# Mutating a nanobody against an Actinomycetota cyclase family protein

The target, a cyclase family protein from Actinomycetota: MTLIDLSMTLSASTPVYPGDPSVVITVAAQMEADGFLDHSLALGTHNGTHIDAAGHMVPGGKMLDDYPLDQFVGRGVLVDARDGVDADQLRKQEISRGDMVLIWTGISDSLYSENYYERDPQVSQDAAEYLVSKGVNLVAVDAGSIDASPFPIHKTLLSGGVLLAENLVGLSQLQNATFEVWALPLNLQVEAAPARVVARILP

The starting nanobody (VHH): QVQLVESGGGLVQAGGSLRLSCAASGFTSDGYNMYWYRQAPGKEREWVAAINPDSSLREYADSVKGRFTISRDNAKNTVYLQMNSLKPEDTAVYYCYVNYYERYWGQGTQVTVSA

Predicted complex (target, then binder):
């Protein structure tokens, strides 16, 4: 079984959307003094690799715990979007109900750049509408955000019942692979949570 | 008013060392991660190092690992960057940074490493 980790490390160096809380880790117990090691963790729900639920952008929308568990797992489809993506490009891929669609932008190659969160994946409105029409489980991107204010792509996907994962890394490793995606967030009753996102390579 | 003031930059020969300081004022920094970034001519500003509030975690960009050490003195509200084995590629303006409800940058201090 081959697993590929598509997740950022959560640490002080994790890039943070401007104005969002940082990842703060501090010692709560020390092995030498206390006989065990323990840390306190404070973070925002959108830190690092994370999953957005509808409640993030849609008034009255679902929180993460309102989604069925099997929506966080599915057949993976890698979309090369290094020059953006529209519906015509997506129609060239086999995309089916329940798929986990990974939009590979290459933006994660510069994740420690000051401008990381300002880079636009260039996902068109008709691409987002197409993905909703196909009934995919989740759309993921290797960028800080799938779009920019006023976030029409977020709103289209989330209001259409499609989960959104952001801040993925390592998507280039999935070229020419057959894989499934497991995108399991912390089980929180809020609009988003950090997740460990992995691809399981299939024979 | 939150302010970050860097000092300690200068001209140094390759293989030399410098110690940068960042004095913070207008807030108590001891609950926050503190960061160093740098910007070389014609390049984007890039992350160099980070330190958590209790100094138990110190993180570095690959390009500086083993050569640079970040530290802090919370009683003095000050963050340091010890830069050893300096290379011409380290030539940049170095910035102190904090995420304290919004992003705050220092004015920067120039480090120039001659061959």
């Amino acid at each position: 079984m081959t697993l590929i980790d598509l997740s950022m490390t959560l640490s002080a160096s994790t890039p943070v959307y401007p104005g969002d809380p940082s990842v703060v880790i501090t010692v709560a117990a020390q092995m030498e003094a206390d006989g065990f090691l323990d840390h306190s963790l404070a973070l925002g729900t959108h830190n690092g690799t994370h999953i957005d639920a509808a409640g993030h952008m849609v008034p009255g929308g679902k929180m993460l715990d309102d989604y069925p568990l099997d929506q966080f797992v599915g057949r993976g489809v890698l979309v090369d979007a290094r020059d953006g993506v529209d519906a015509d490009q997506l129609r060239k891929q086999e995309i089916s109900r329940g798929d986990m669609v990974l939009i590979w932008t290459g933006i994660s190659d510069s994740l420690y750049s000051e401008n990381y969160y300002e880079r636009d994946p260039q996902v068109s409105q008709d691409a987002a509408e197409y993905l909703v029409s196909k009934g995919v489980n989740l759309v993921a991107v290797d960028a800080g955000s799938i779009d920019a204010s006023p976030f029409p792509i977020h709103k289209t996907l989330l209001s259409g019942g499609v989960l959104l994962a952001e801040n993925l890394v390592g998507l280039s490793q999935l070229q020419n692979a057959t894989f499934e995606v497991w995108a399991l967030p912390l089980n929180l009753q809020v609009e988003a949570a950090p997740a460990r996102v992995v691809a399981r390579i299939l024979p | 008013q939150v302010q970050l003031v860097e000092s300690g930059g200068g001209l140094v020969q390759a293989g030399g060392s410098l110690r940068l300081s960042c004095a913070a004022s207008g807030f108590t920094s001891d609950g926050y991660n503190m960061y160093w970034y740098r910007q070389a001519p014609g390049k984007e500003r890039e992350w160099v190092a980070a330190i958590n509030p209790d100094s138990s975690l110190r993180e570095y960009a690959d390009s500086v690992k083993g050569r640079f050490t970040i530290s802090r003195d919370n009683a003095k509200n000050t963050v340091y960057l010890q830069m050893n084995s300096l290379k011409p590629e380290d030539t940049a303006v170095y910035y102190c940074y904090v995420n304290y409800y919004e992003r705050y940058w220092g004015q920067g201090t120039q480090v120039t490493v001659s061959a």

The site comprised target loop residues between S11 and V23, the strand from V24 to V27, and a loop and helix spanning Y112 to R119. The nanobody's binding loops (CDRs) met the first two regions, and its framework met the third. Residues are numbered sequentially along each chain, not by an antibody scheme. Every structure and change in binding described here was computed, and none was measured.

## Round 1: P53S

P53S, in CDR2, was predicted to weaken binding greatly. The proline had rested against target V24 and T26, and with serine the model could not place the nanobody reliably. The ring probably supplied both a compact nonpolar surface and a constraint on loop shape. The starting design remained the parent sequence.

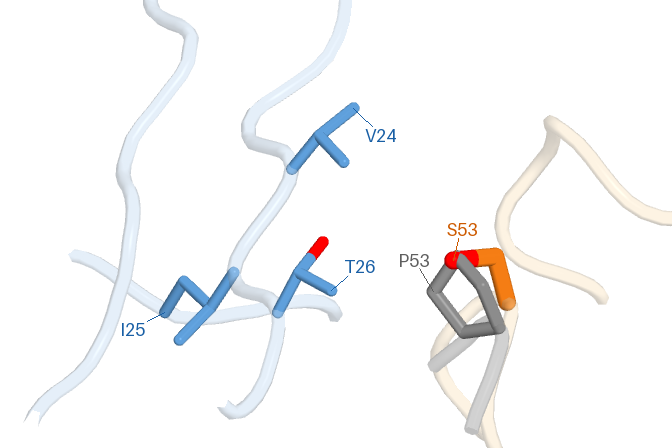
P53S beside target V24, I25 and T26, with the old side chain gray, the new one orange and target residues blue. The close-ups each come from a single predicted structure, whose polar contacts are dashed; the discussion ignores those that don't recur across predictions.

## Round 2: Y100Q

Y100Q, in CDR3, left predicted binding about the same and was not kept. Neither tyrosine nor glutamine made lasting contact with the target, which suggests that the aromatic ring contributed little to the interface.

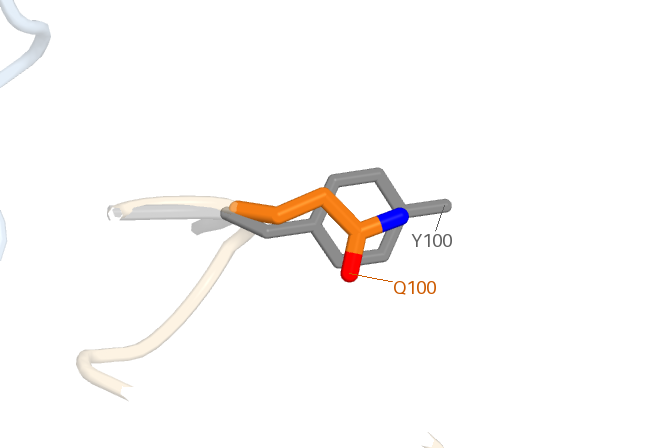
Y100Q, with no target residue near enough to draw.

## Round 3: Y35F

With Y35F in CDR1, the design ranked about level with the parent sequence, which was retained. Removing the hydroxyl cost a hydrogen bond to the backbone of target A12, although the ring still lay against that residue. Binder N33 and N99 gained hydrogen bonds to the target backbone while binder R45 and W47 lost theirs, so the changes may have offset one another.

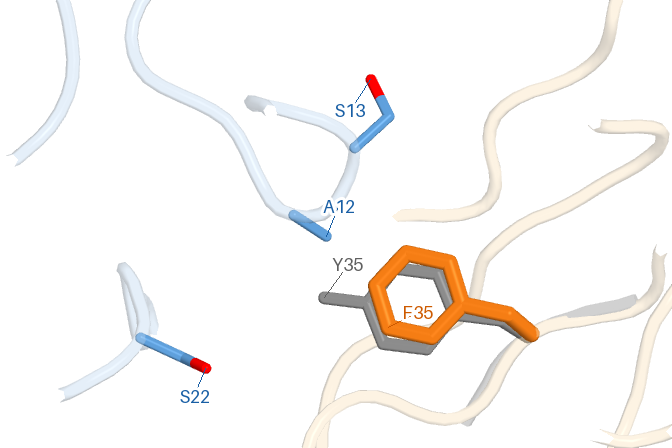
Y35F with target A12, S13 and S22.

## Round 4: N52P and Y101G

Together, N52P in CDR2 and Y101G in CDR3 were expected to enhance affinity, and both entered the parent sequence. The asparagine's hydrogen bond to the backbone of target I25 gave way to a glancing contact from proline. Position 101 only brushed target G19 before and after, and binder E59 lost a hydrogen bond to the backbone of target S13.

These contacts do not explain the gain. A second proline next to binder P53 may have stiffened CDR2, but neither mutation was tested alone.

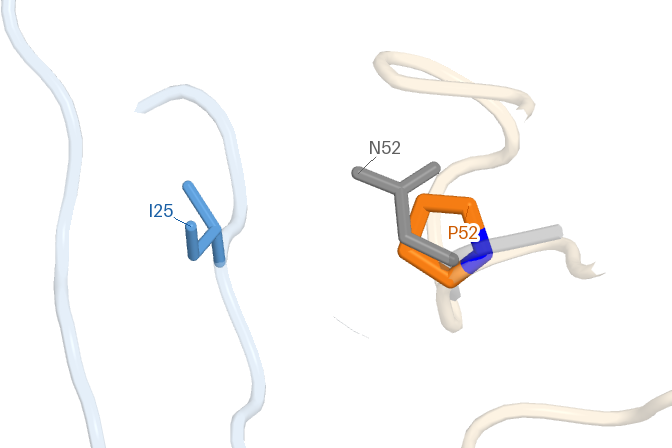
N52P next to target I25.

## Round 5: Y35F

Y35F, repeated on the new parent sequence, ranked far worse and was dropped. Phenylalanine again kept the packing against target A12 without the hydrogen bond. This time the new hydrogen bonds seen in round 3 did not appear, and binder E44 lost its bond to target S13's counterpart across the site, S113, while binder E59 gained packing on S13. The same mutation could evidently fare very differently once other positions had changed.

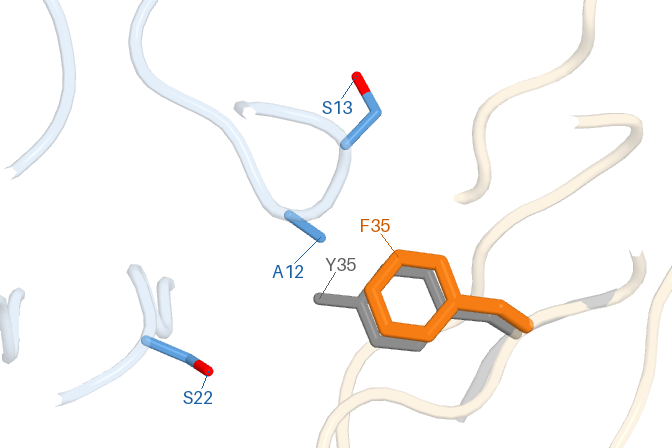
Y35F near target A12, S13 and S22.

## Round 6: D54V and L57D

The CDR2 pair D54V and L57D made the nanobody much less likely to bind, by the model, and was discarded. Binder D54 had touched target T26 and hydrogen-bonded to the backbone of target V27, while binder L57 had covered target I25. No dependable binding arrangement emerged for the variant. Valine's side chain cannot form that bond, and aspartate is a poor partner for isoleucine, so either mutation could have been responsible.

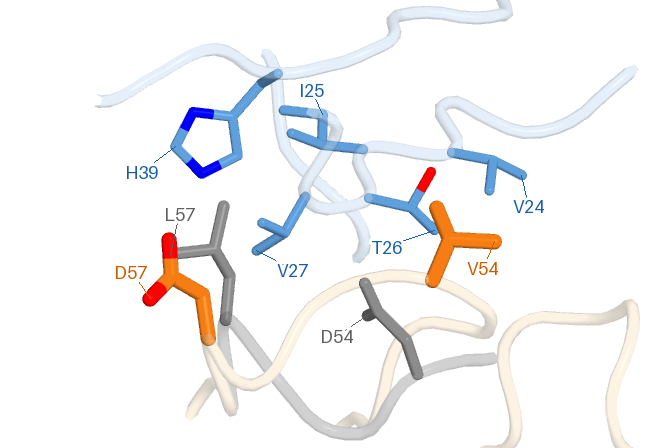
D54V and L57D laid onto the parent's pose, with target V24 to V27 and H39.

## Round 7: P52M and P53T

Replacing both CDR2 prolines, through P52M and P53T, was expected to reduce affinity sharply. Binder P52 had only grazed target I25, whereas P53 had sat against target V24 and T26. Without them the nanobody's position became uncertain, perhaps because the loop lost its shape along with its packing. Both prolines stayed.

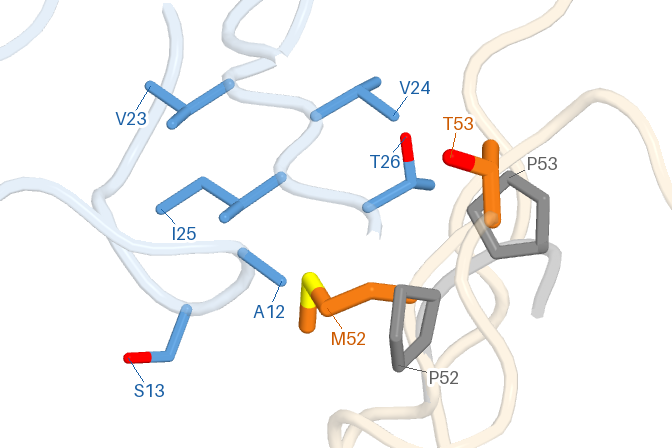
P52M and P53T overlaid on the parent's pose, near target A12, S13 and V23 to T26.

## Round 8: P52I

P52I alone ranked far worse and was rejected. The proline's contact with target I25 had been slight, yet the isoleucine variant could not be placed with confidence. Since asparagine and proline had both been accommodated, the position may have lacked room for a bulkier nonpolar side chain.

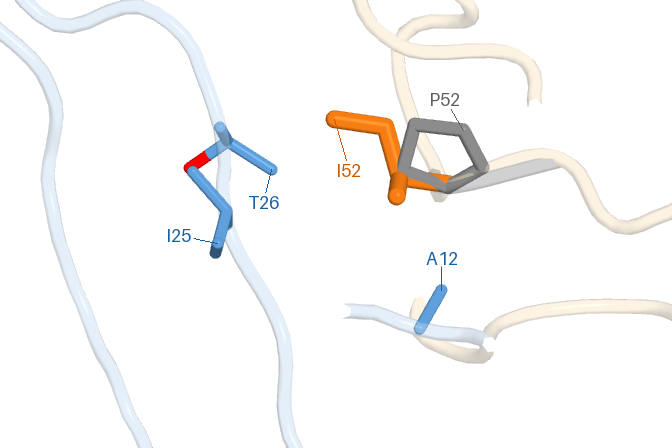
P52I laid onto the parent's pose, with target A12, I25 and T26.

## Round 9: N33V and R103L

A large loss of affinity was predicted for N33V in CDR1 combined with R103L in CDR3. Binder N33 had packed against target A12 and hydrogen-bonded to the backbone of target V23. Binder R103 had likewise packed against target P18 and bonded to the backbone of target V16.

The variant had no reliable modelled complex and was set aside. Neither nonpolar side chain could supply the original hydrogen bond, a plausible cause, though their separate effects are unknown.

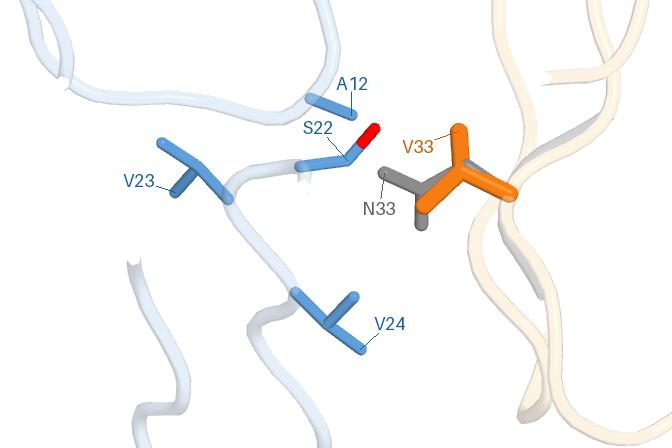
N33V overlaid on the parent's pose, among target A12, S22, V23 and V24.

## Round 10: S56M

S56M, in CDR2, was predicted to strengthen binding and joined the parent sequence. Serine had merely skimmed target I25, T26 and V27, but methionine packed against V27. Its longer, flexible, nonpolar side chain probably suited the valine surface.

Binder E59 also regained its hydrogen bond to the backbone of target S13. The predicted gain came despite lost framework contacts with target Y112, E114 and R119.

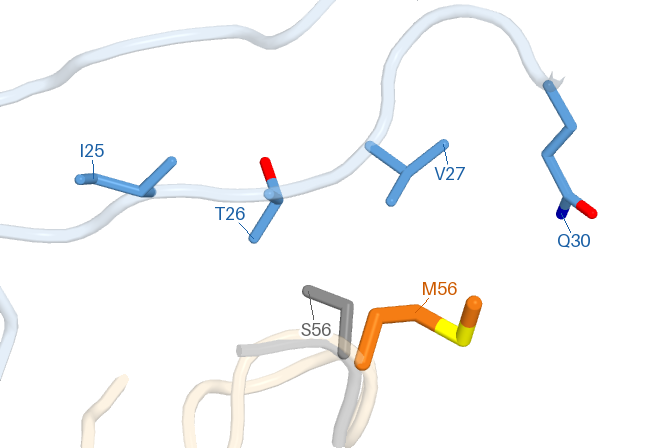
S56M with target I25, T26, V27 and Q30.

## Round 11: Y35E

Y35E left the design far less likely to bind, by the model, and was not adopted. Glutamate kept neither the tyrosine's packing on target A12 nor its backbone hydrogen bond, and scarcely reached that residue. Placing a charge beside alanine's methyl group may have added a further cost.

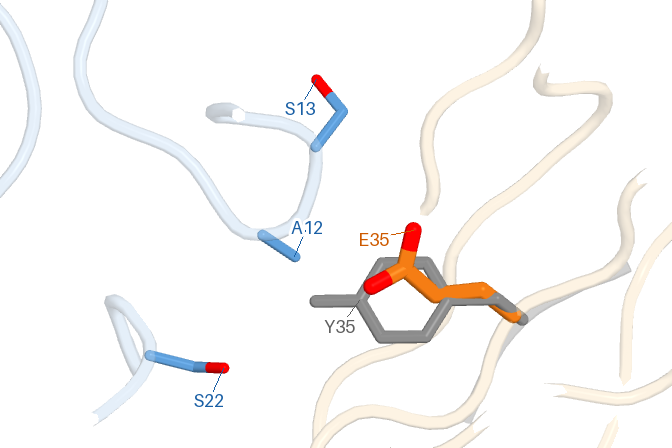
Y35E beside target A12, S13 and S22.

## Round 12: N99E and R103F

The CDR3 mutations N99E and R103F were predicted to weaken binding severely, so the parent sequence stood. Binder N99 had hydrogen-bonded to target S22 and the backbone of target D20, whereas glutamate made only faint contact with them. Phenylalanine preserved the arginine's packing on target P18. The lost bonds suggest that the longer, charged glutamate fitted poorly, but a cost from R103F cannot be excluded.

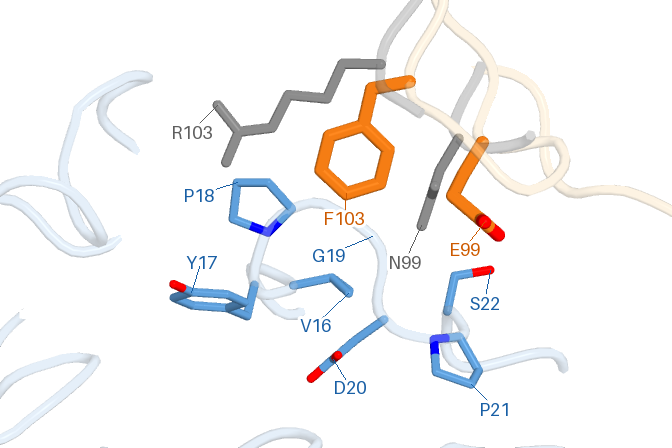
N99E and R103F along the target loop from V16 to S22.

## Round 13: D30N

D30N, in CDR1, was expected to leave affinity essentially unchanged and was not carried forward. Neither side chain engaged the target steadily, which may be why removing the charge mattered little. Binder R103 gained a hydrogen bond to the backbone of target V16, without evident benefit.

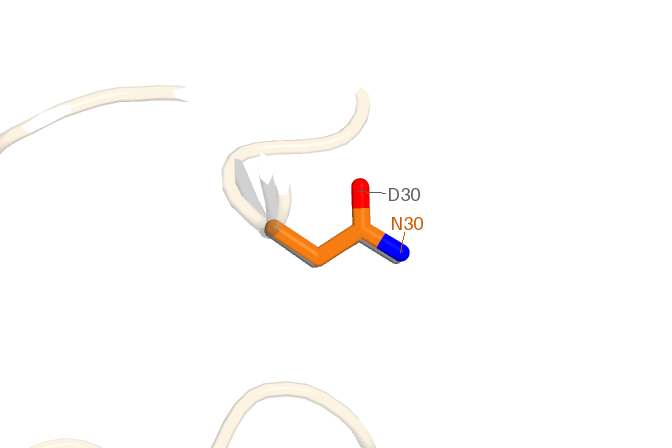
D30N, with no target residue within drawing range.

## Round 14: Y35F and R103Y

Combining Y35F with R103Y gave a design that ranked far worse, and neither was kept. Position 35 again lost its hydrogen bond to target A12 while retaining its packing. The new tyrosine at 103 stayed against target P18 and bonded to the backbone of target V16, and framework contacts with target Y112 and R119 returned. The contacts alone do not account for so large a drop, although round 5 makes Y35F a suspect.

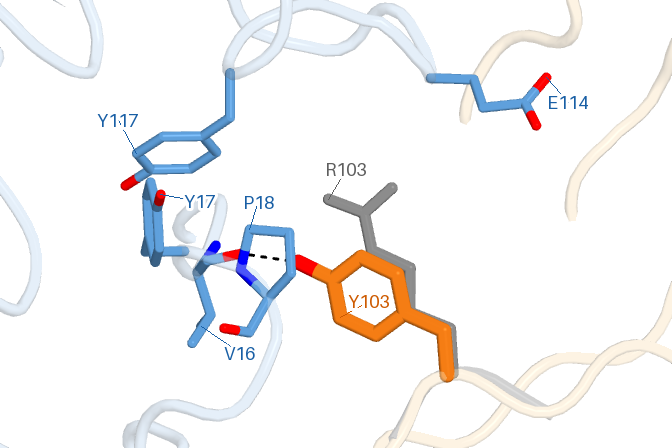
R103Y among target V16, Y17, P18, E114 and Y117.

## Round 15: M56G and R103K

M56G together with R103K was expected to reduce affinity, leaving the parent sequence in place. Glycine gave up most of the methionine's contact with target V27, and lysine hardly reached target P18, where arginine had packed. Either loss could have contributed. Keeping the positive charge at 103 did not preserve the contact.

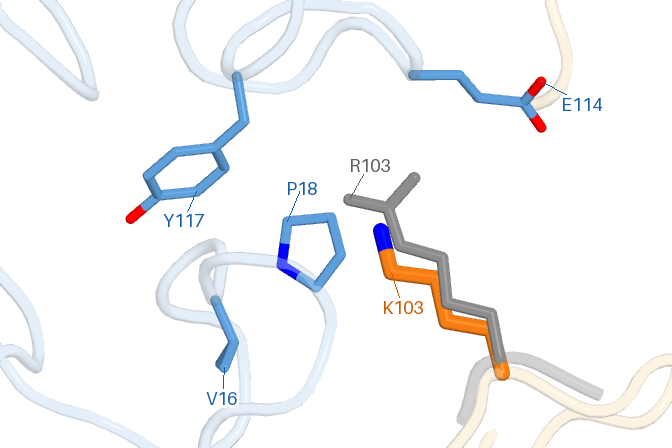
R103K with target V16, P18, E114 and Y117.

## Round 16: Y35L

Y35L made the nanobody more likely to bind, by the model, and became part of the parent sequence. Leucine only brushed target A12 and lacked the tyrosine's hydrogen bond, while binder E59 lost its hydrogen bonds to target S11, A12 and S13. In exchange, binder E44 recovered its salt bridge with target R119, and binder R45 and W47 formed backbone-to-backbone hydrogen bonds with target E114 and Y112, respectively.

A smaller nonpolar residue may have let the framework settle more closely. The tyrosine's hydroxyl was thus dispensable, and its loss alone cannot explain the earlier setbacks at this position.

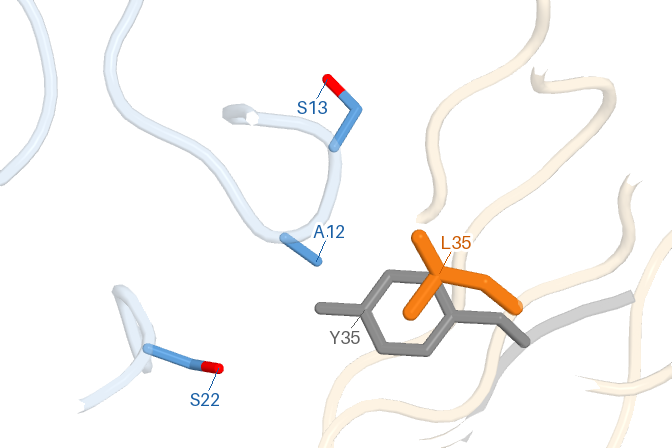
Y35L near target A12, S13 and S22.

## Round 17: P53W

P53W was predicted to weaken binding greatly and was rejected. The proline had lain against target V24 and T26, and tryptophan left the model without a trustworthy placement. With both a small polar and a large aromatic replacement faring badly, proline's particular shape probably mattered.

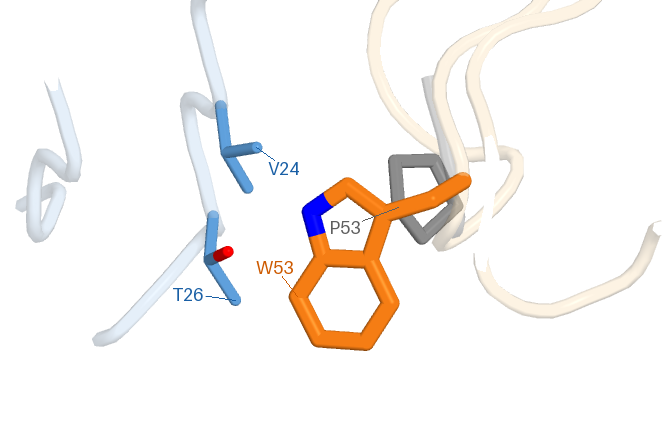
P53W beside target V24 and T26.

## The resulting design

The best design carried Y35L, N52P, S56M and Y101G. It ranked far better than the starting nanobody, and its interface was predicted with confidence.

Its sequence: QVQLVESGGGLVQAGGSLRLSCAASGFTSDGYNMLWYRQAPGKEREWVAAIPPDSMLREYADSVKGRFTISRDNAKNTVYLQMNSLKPEDTAVYYCYVNYGERYWGQGTQVTVSA

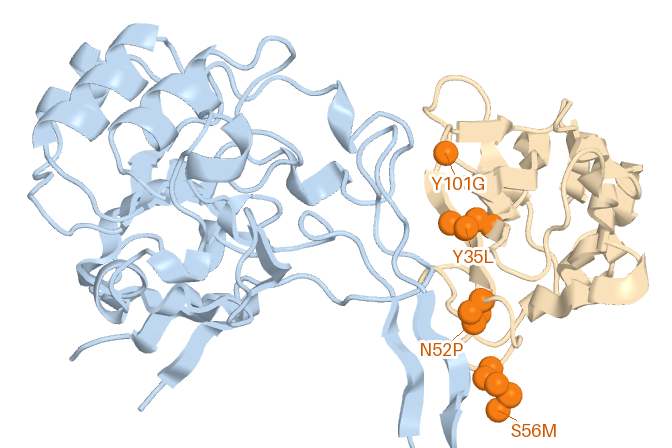
The whole final complex, with the target pale blue, the binder pale orange and side chains that differ from the start as orange spheres.

## What this target wants from a binder

Along the target strand from V24 to V27, the predictions favored a CDR2 with prolines at 52 and 53 and nonpolar side chains reaching the surface. Binder P53 covered target V24 and T26, M56 met target V27, and L57 met target I25, while D54 bonded to the strand's backbone.

Around the adjoining target loop, the favored designs kept short polar side chains, N33 and N99, for hydrogen bonding, and R103 against target P18, with a salt bridge to target E118 in the final model. Leucine was the preferred residue tried at binder position 35. Framework residues Y37, E44, R45, W47 and W105 held the target's Y112 to R119 region through aromatic packing, salt bridges and hydrogen bonds. The mutations tried at binder positions 30 and 100 made little difference.

The predictions argued against replacing P53, putting isoleucine at 52, or putting glutamate at 35, where phenylalanine was at best neutral. They also discouraged changes at 33, 54, 57, 99 and 103, and glycine at 56, though less certainly, because those were tested only in pairs.